# Reshaping a minibinder for a Mycolicibacterium transmembrane protein

We begin with a 65-residue minibinder whose two helices, joined by a loop, lie along a mostly helical surface of a transmembrane protein from Mycolicibacterium. Every structure and verdict here comes from computation rather than measurement.

Here is the target, possibly one domain of the full protein: MSPASSDDSAGLTRSKIENWDTSYLDTAATEWRQAATRSEGAFAQHRTNIASPGGTTWEGDAKDAALDRVTADCVVVGNQSTVLREAADIAENGRRDVTTARSEVVTAIKAAEDAGFNVDEDLLVTDARRWDITTIVERNKAAAEHAEDFR

And here is the starting binder: MKLSKKEEKELDKYFKQFRKEFSGNIKEALKWFDIVDKNPEFFLEERPRLKEIYEENKKILKEYS

The two are predicted to dock like this:
Amino acid sequence: MSPASSDDSAGLTRSKIENWDTSYLDTAATEWRQAATRSEGAFAQHRTNIASPGGTTWEGDAKDAALDRVTADCVVVGNQSTVLREAADIAENGRRDVTTARSEVVTAIKAAEDAGFNVDEDLLVTDARRWDITTIVERNKAAAEHAEDFR
Amino acid sequence: MKLSKKEEKELDKYFKQFRKEFSGNIKEALKWFDIVDKNPEFFLEERPRLKEIYEENKKILKEYS
Repeated sequence: MSPASSDDSAGLTRSKIENWDTSYLDTAATEWRQAATRSEGAFAQHRTNIASPGGTTWEGDAKDAALDRVTADCVVVGNQSTVLREAADIAENGRRDVTTARSEVVTAIKAAEDAGFNVDEDLLVTDARRWDITTIVERNKAAAEHAEDFR
Repeated sequence: MKLSKKEEKELDKYFKQFRKEFSGNIKEALKWFDIVDKNPEFFLEERPRLKEIYEENKKILKEYS
């Protein structure tokens, strides 16, 4: 998977890569899962109250109408909860993949420097000896096969 | 299904309050999408599923607000 849009290579710098802080992705995943669970629980309880004898003051057609409305709401809540949990999974998987790609880029930069090359902020290797850090970054982001896993 | 005017008013009031709670939960979850917007290259680039989820949440919140 390409790591960037058509012009993102100009936006990727050594400093950006080395300083990626992605911990907020786990925080977002946690909050999204909690919102899904809270909404599911609240709506399930409301449906149970309406369905139970004596759970509300409504009887007959009013109870049937209330059950229809809460059942429709439970479908919406269920679909939204599934979407939120998928977003959480995507965020956690994305954090892991970015962390792995960052580590591999940092390692490749260190290897180039140990071999006597300079690596600038645009990831250009000054001594042009067959070491292509940009290709390694793109390969690592693509090799995780993110598009296949996120379908 | 035939409801009296009183019954319809009571149902509408009950579910309006209830749906406000749902809308509040979704609005709170969408605040965390602001974190995504700070780093859209890493979240949304080549992740059309996450972008679709974000836009679908906006539609659902609009329907329940």

The binder's first helix makes most of the contacts. At one end, its L11 and F15 rest against target A66 and R69. In the middle, its F22 meets target S39, F43, V77 and Q80, and farther along, its W32, F33 and V36 gather around the target's own W32. The second helix runs back past target E86, Q80 and D73. We compare each mutant with the working design, the best one so far.

## 1. L11R, Y14Q, A29R

Binder L11 lies against target W58, A66 and R69. Binder Y14 touches that same W58 and hydrogen-bonds to target H46, while the backbone of A29 bonds to target W32.

Together, the replacements are predicted to weaken binding, and we keep the starting design. The mutant has no reliable placement, though an arginine beside target R69 could plausibly be repelled.

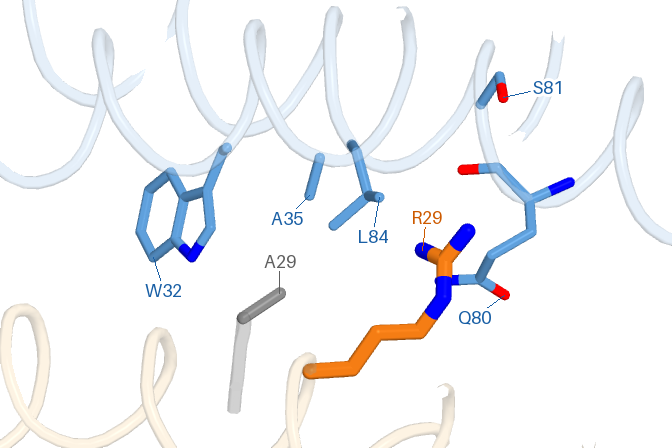
A29R, laid onto the working design's pose, with the old side chain in gray, the new one in orange, and target residues including W32, Q80 and L84 in blue. These views use one predicted model apiece and draw its polar contacts as dashes; a bond that most other predictions lack is treated as absent in the text.

## 2. L3D, F15W, E45S

Near the binder's N terminus, L3 touches target D61, A62 and A65. Binder F15 sits among target I50, A66, R69 and V70, and loop residue E45 has no regular partner.

The predicted effect is strongly negative, so we discard the set. The new contacts are uncertain, but aspartate may repel target D61, and tryptophan may be too bulky for its site.

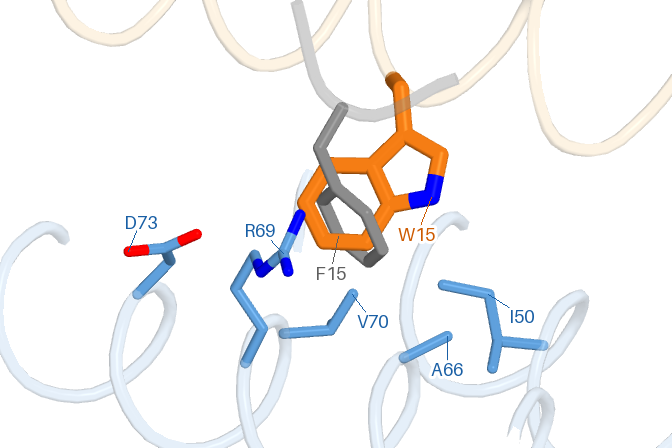
F15W beside target I50, A66, R69 and V70.

## 3. L11Q, A29I, I35Q

All three replacements fall in the first helix, where L11 meets target W58, A66 and R69, A29 bonds to target W32, and I35 leans on target Y24.

This mutant is predicted to be deleterious and is dropped. Without a dependable pose, we can only suggest that glutamine covers these aromatic surfaces less well, or that isoleucine crowds position 29.

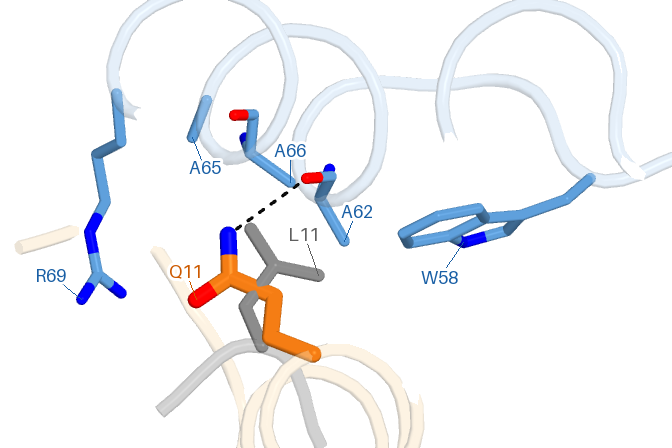
L11Q with target W58, A66 and R69.

## 4. L3F, R19M, A29L

Here we enlarge binder L3, next to target D61, A62 and A65, and binder A29, next to target W32. We also replace R19, which forms a salt bridge with target D73.

The combination is predicted to diminish binding sharply, and the working design stands. Crowding or the missing charge could be responsible, but the modelled complex is too uncertain to say.

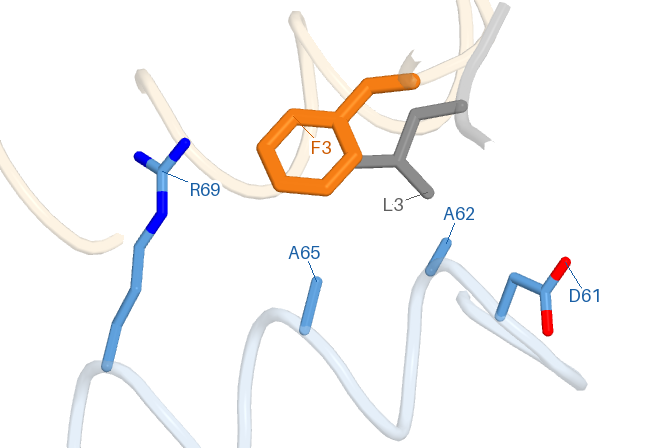
L3F, overlaid on the working design's pose, near target D61, A62 and A65.

## 5. F15S, E41G, E46G

Binder F15, whose ring contacts target I50, A66, R69 and V70, becomes a small serine. Two loop glutamates without stable target contacts become glycines.

The predicted effect is negative, and nothing carries forward. No clear binding arrangement emerges. It is tempting to blame the missing ring, but the glycines could also loosen the loop, and this mutant cannot separate those explanations.

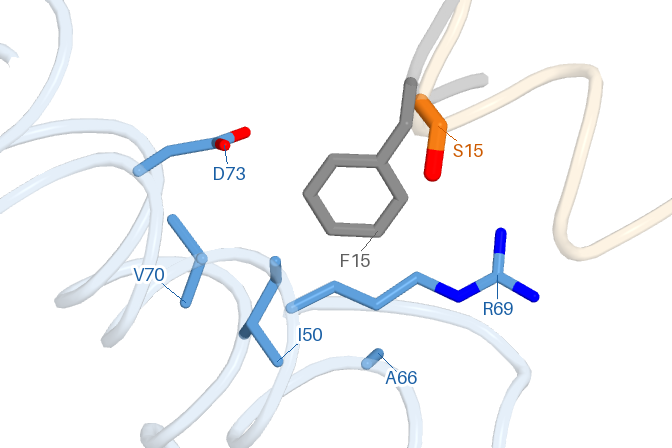
F15S, superimposed on the working design's pose, with target I50, R69 and V70.

## 6. E10Y, L11E, V36I

Binder E10 only grazes target W58, whereas its neighbour L11 nestles against target W58, A66 and R69. Binder V36 touches target W32.

These replacements are predicted to be damaging, so we leave them behind. The pose is unresolved. One possibility is that partly burying a glutamate at position 11 costs more than any attraction to target R69 repays.

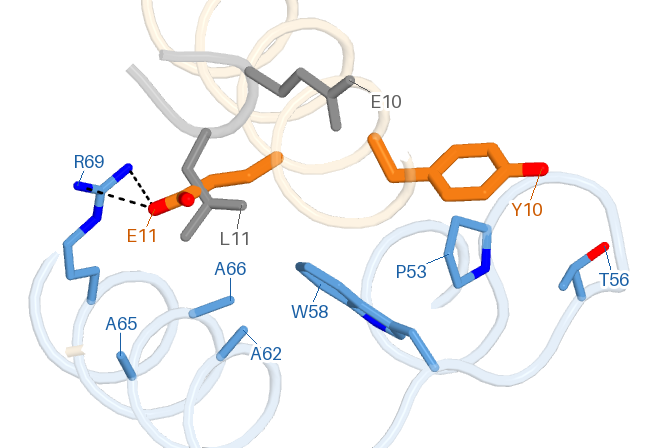
L11E and E10Y near target P53, W58 and R69.

## 7. L11G, W32N, E46D

Glycine removes the binder side chain facing target W58, A66 and R69. Asparagine replaces binder W32, which spreads across target T27, A28, E31 and W32. Binder E46, with no lasting contact, gets shorter.

The mutant is predicted to weaken binding greatly and is set aside. It cannot be placed with confidence, but losing two large hydrophobic side chains is a likely cause.

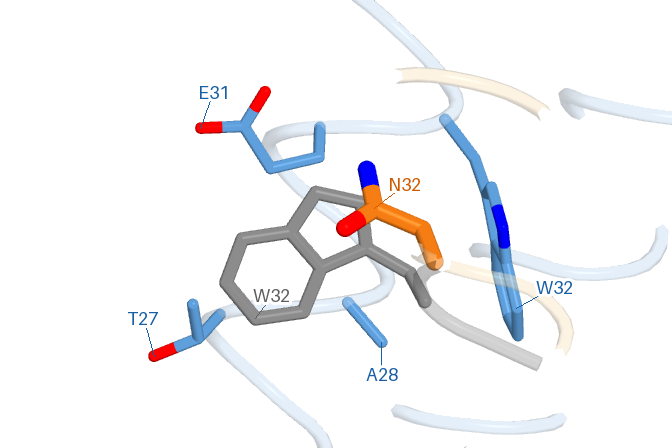
W32N, laid onto the working design's pose, against target T27, A28, E31 and W32.

## 8. F43D, E45S, E46G

Now we change only the binder's loop. Its F43 rests on target A91, while its E45 and E46 make no consistent contact.

The set is predicted to be highly deleterious, and we keep none of it. So the loop matters too. Lacking a trustworthy pose, we cannot tell whether the cause is a charge near a nonpolar surface or an altered loop shape.

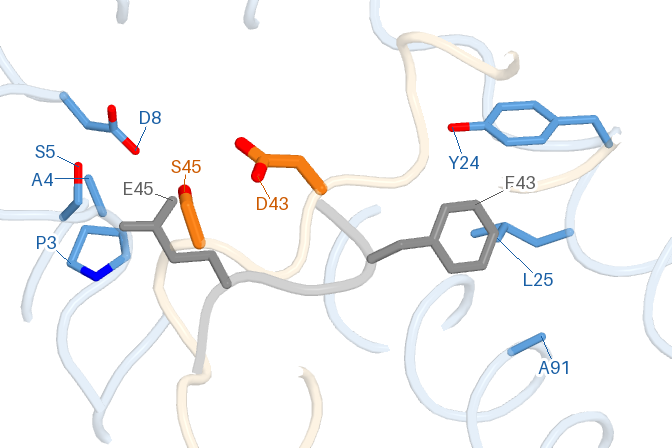
F43D and E45S, overlaid on the working design's pose, with target Y24, L25 and A91.

## 9. I35K, F43D, R47F

Binder I35, F43 and R47 touch target Y24, A91 and I90, respectively. The first two gain a charge, and the third loses one.

This exchange is predicted to diminish binding, leaving the working design unchanged. Its geometry is uncertain, though new charges may be a poor match for this largely hydrophobic end of the site.

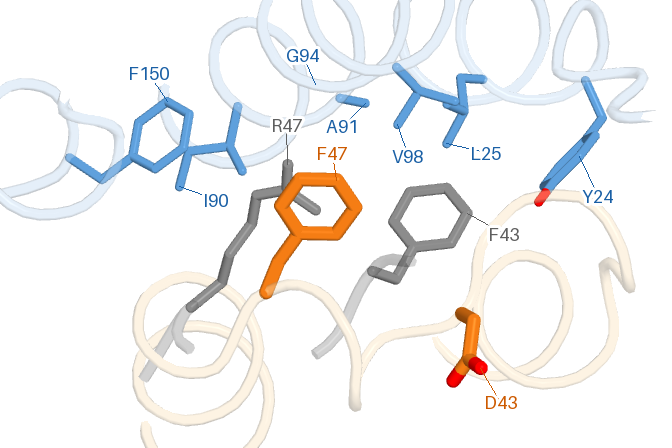
F43D and R47F, superimposed on the working design's pose, near target Y24, I90 and A91.

## 10. D12P, A29W, N57V

Binder D12 forms a salt bridge with target R69, and the A29 backbone bonds to target W32. On the second helix, N57 hydrogen-bonds to target Q80.

The predicted effect is negative, and we pass over this mutant. We have no firm contacts to inspect, but each replacement is suspect: proline disrupts helices, tryptophan needs room, and a valine side chain cannot hydrogen-bond.

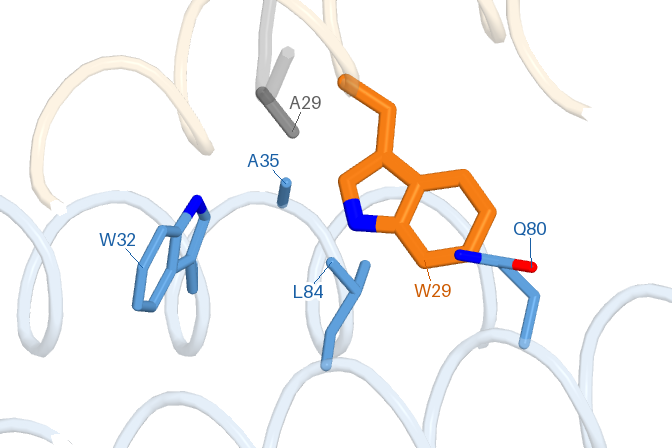
A29W, laid onto the working design's pose, among target W32, A35, Q80 and L84.

## 11. D12Q, F42K, N57H

We return to binder D12 and N57, the partners of target R69 and Q80, this time with polar replacements. Binder F42, in the loop, has no persistent target contact.

The trio is predicted to be damaging and is not retained. Glutamine cannot preserve the salt bridge, which may contribute, although the binder's placement is too doubtful to confirm it.

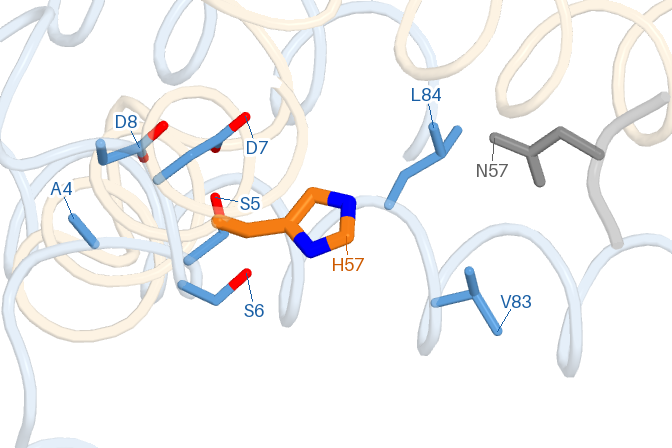
N57H, overlaid on the working design's pose, with target V83, L84 and the stretch from A4 to D8.

## 12. L11W, F15W, F43I

Binder L11 and F15 share target A66 and R69, and both become tryptophan. In the loop, isoleucine replaces the ring lying on target A91.

The mutant is predicted to weaken binding, so we stay with the starting design. No convincing pose appears. Staying hydrophobic is apparently not enough, perhaps because two tryptophans one helical turn apart overfill the space.

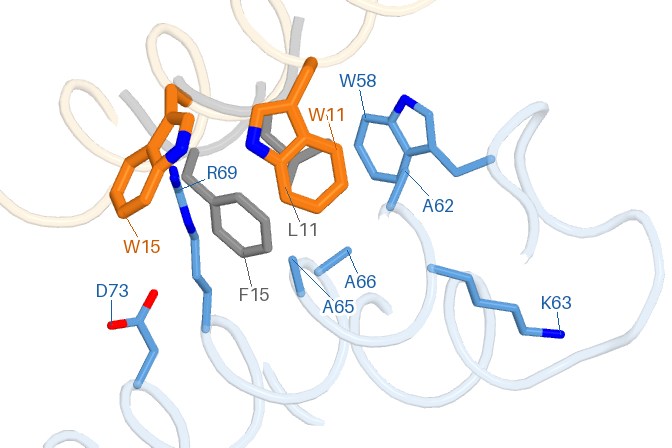
L11W and F15W, superimposed on the working design's pose, beside target W58, A66, R69 and D73.

## 13. E10K, L11W, F22L

Binder E10 brushes target W58, and L11 sits against target W58, A66 and R69. Binder F22 occupies the central patch of target S39, F43, V77 and Q80.

The changes are predicted to be severely damaging, and we drop them. Their contacts remain unclear. Leucine may underfill the central patch, while tryptophan may fit poorly at position 11.

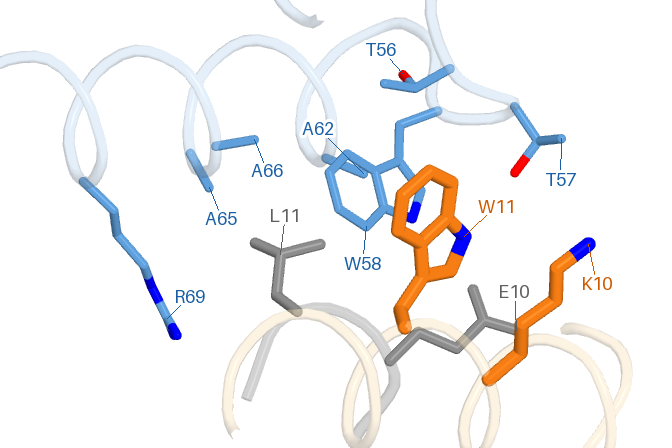
L11W and E10K, laid onto the working design's pose, near target W58, A66 and R69.

## 14. F22Y, D34K, E46Q

This time binder F22 gains a hydroxyl on the ring that faces target S39, F43, V77 and Q80. Neither binder D34 nor E46 has a steady partner on the target.

The mutant is predicted to boost binding substantially and becomes the working design. Binder Y22 keeps the ring's contacts and adds a hydrogen bond to target Q80. Binder Q46 reaches target I90, while K34 stays out of the interface. Elsewhere, binder F33, V36 and R49 gain packing against target A87, L25 and E86, respectively. Binder R19 loses its salt bridge to target D73, and binder F43 leaves target A91.

Adding a hydrogen bond while preserving packing is an appealing explanation, but three replacements arrive together, so tyrosine cannot take sole credit.

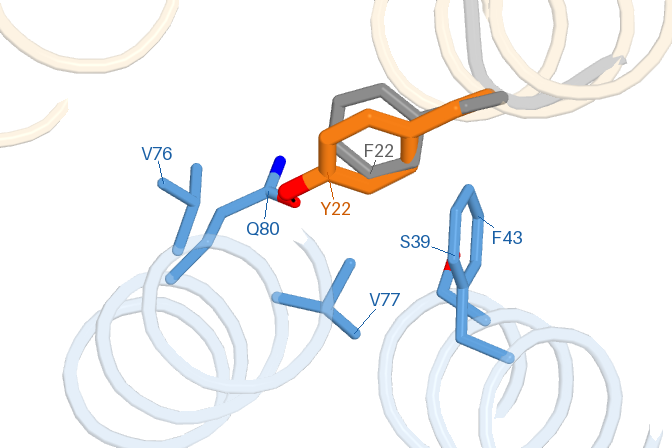
F22Y with target S39, F43, V77 and Q80.

## 15. F15S, F43S, R47Q

In our new working design, binder F15 still contacts target I50, A66, R69 and V70. Binder F43 now lies against target L25, and R47 has no stable contact.

The predicted effect is positive, and all three replacements carry forward. Binder S15 only skims target H46, I50 and R69, S43 has no regular partner, and Q47 lightly brushes target I90. Meanwhile, binder E10, L11 and Y14 pick up target W58, I50 and N49, respectively. Binder Y14 leaves target W58, Y22 leaves target F43, and N25 loses its hydrogen bond to target S39.

The contacts do not fully explain the gain, although removing bulk may let the helix settle differently. Notice that F15S also appears in mutant 5, with the opposite outcome, so the accompanying changes matter.

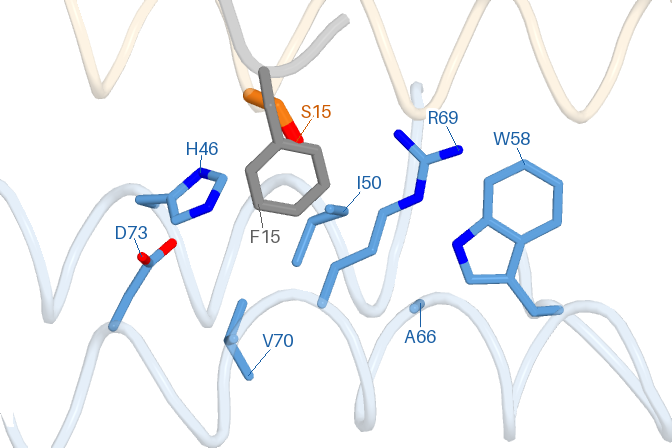
F15S near target H46, I50 and R69.

## 16. Y22F, N57T, I60L

All three binder positions meet target Q80. Y22 and N57 hydrogen-bond to it, and I60 rests against it. Y22 also touches target S39 and V77.

The set is predicted to be neutral, so the working design remains. Binder F22 lacks the hydrogen bond but keeps the packing, T57 still bonds to target Q80, and both F22 and L60 reach target V76. Binder N25 gains hydrogen bonds to target R38 and S39, while Y64 loses its packing against target D73. The hydroxyl at position 22 thus seems dispensable here, perhaps because the new contacts compensate.

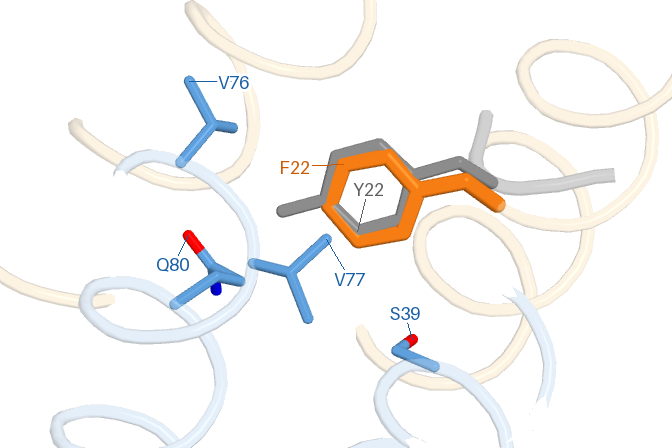
Y22F with target S39, V76, V77 and Q80.

## What this target wants from a binder

The best design overall is mutant 15, carrying F15S, F22Y, D34K, F43S, E46Q and R47Q. Together these are predicted to strengthen binding greatly over the start, with a confidently modelled interface.

Here is its sequence: MKLSKKEEKELDKYSKQFRKEYSGNIKEALKWFKIVDKNPEFSLEQQPRLKEIYEENKKILKEYS

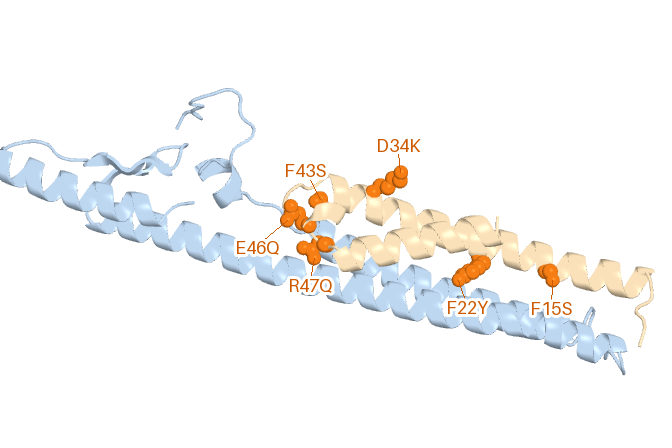
The final complex, with the target in pale blue, the binder in pale orange, and side chains that differ from the start as orange spheres.

The predictions favor well-fitted hydrophobic side chains along the binder's first helix and the segment before it: L3 by target A62 and A65, L11 between target I50, W58, A66 and R69, and a small A29 with W32, F33 and V36 around target W32. At position 22 they favor an aromatic ring, either tyrosine or phenylalanine. Binder F42, L50 and I53 cover the target stretch from V83 to G94.

Polar contacts complete the modelled interface. Binder D12 and R49 pair with target R69 and E86, binder E41 bonds to target W20 and Y24, and binder Y64 bonds to target D73. Asparagine or threonine at binder position 57 can serve target Q80. In the final combination, positions 15 and 43 accept serine, and 46 and 47 accept glutamine.

The predictions disfavor mutants that replace binder L3, L11, D12 or W32, enlarge A29, put tryptophan at 15, or bring aspartate or glycine into the loop. Every mutant changes three positions at once, so these are predicted preferences among combinations, and each single residue's share remains an inference.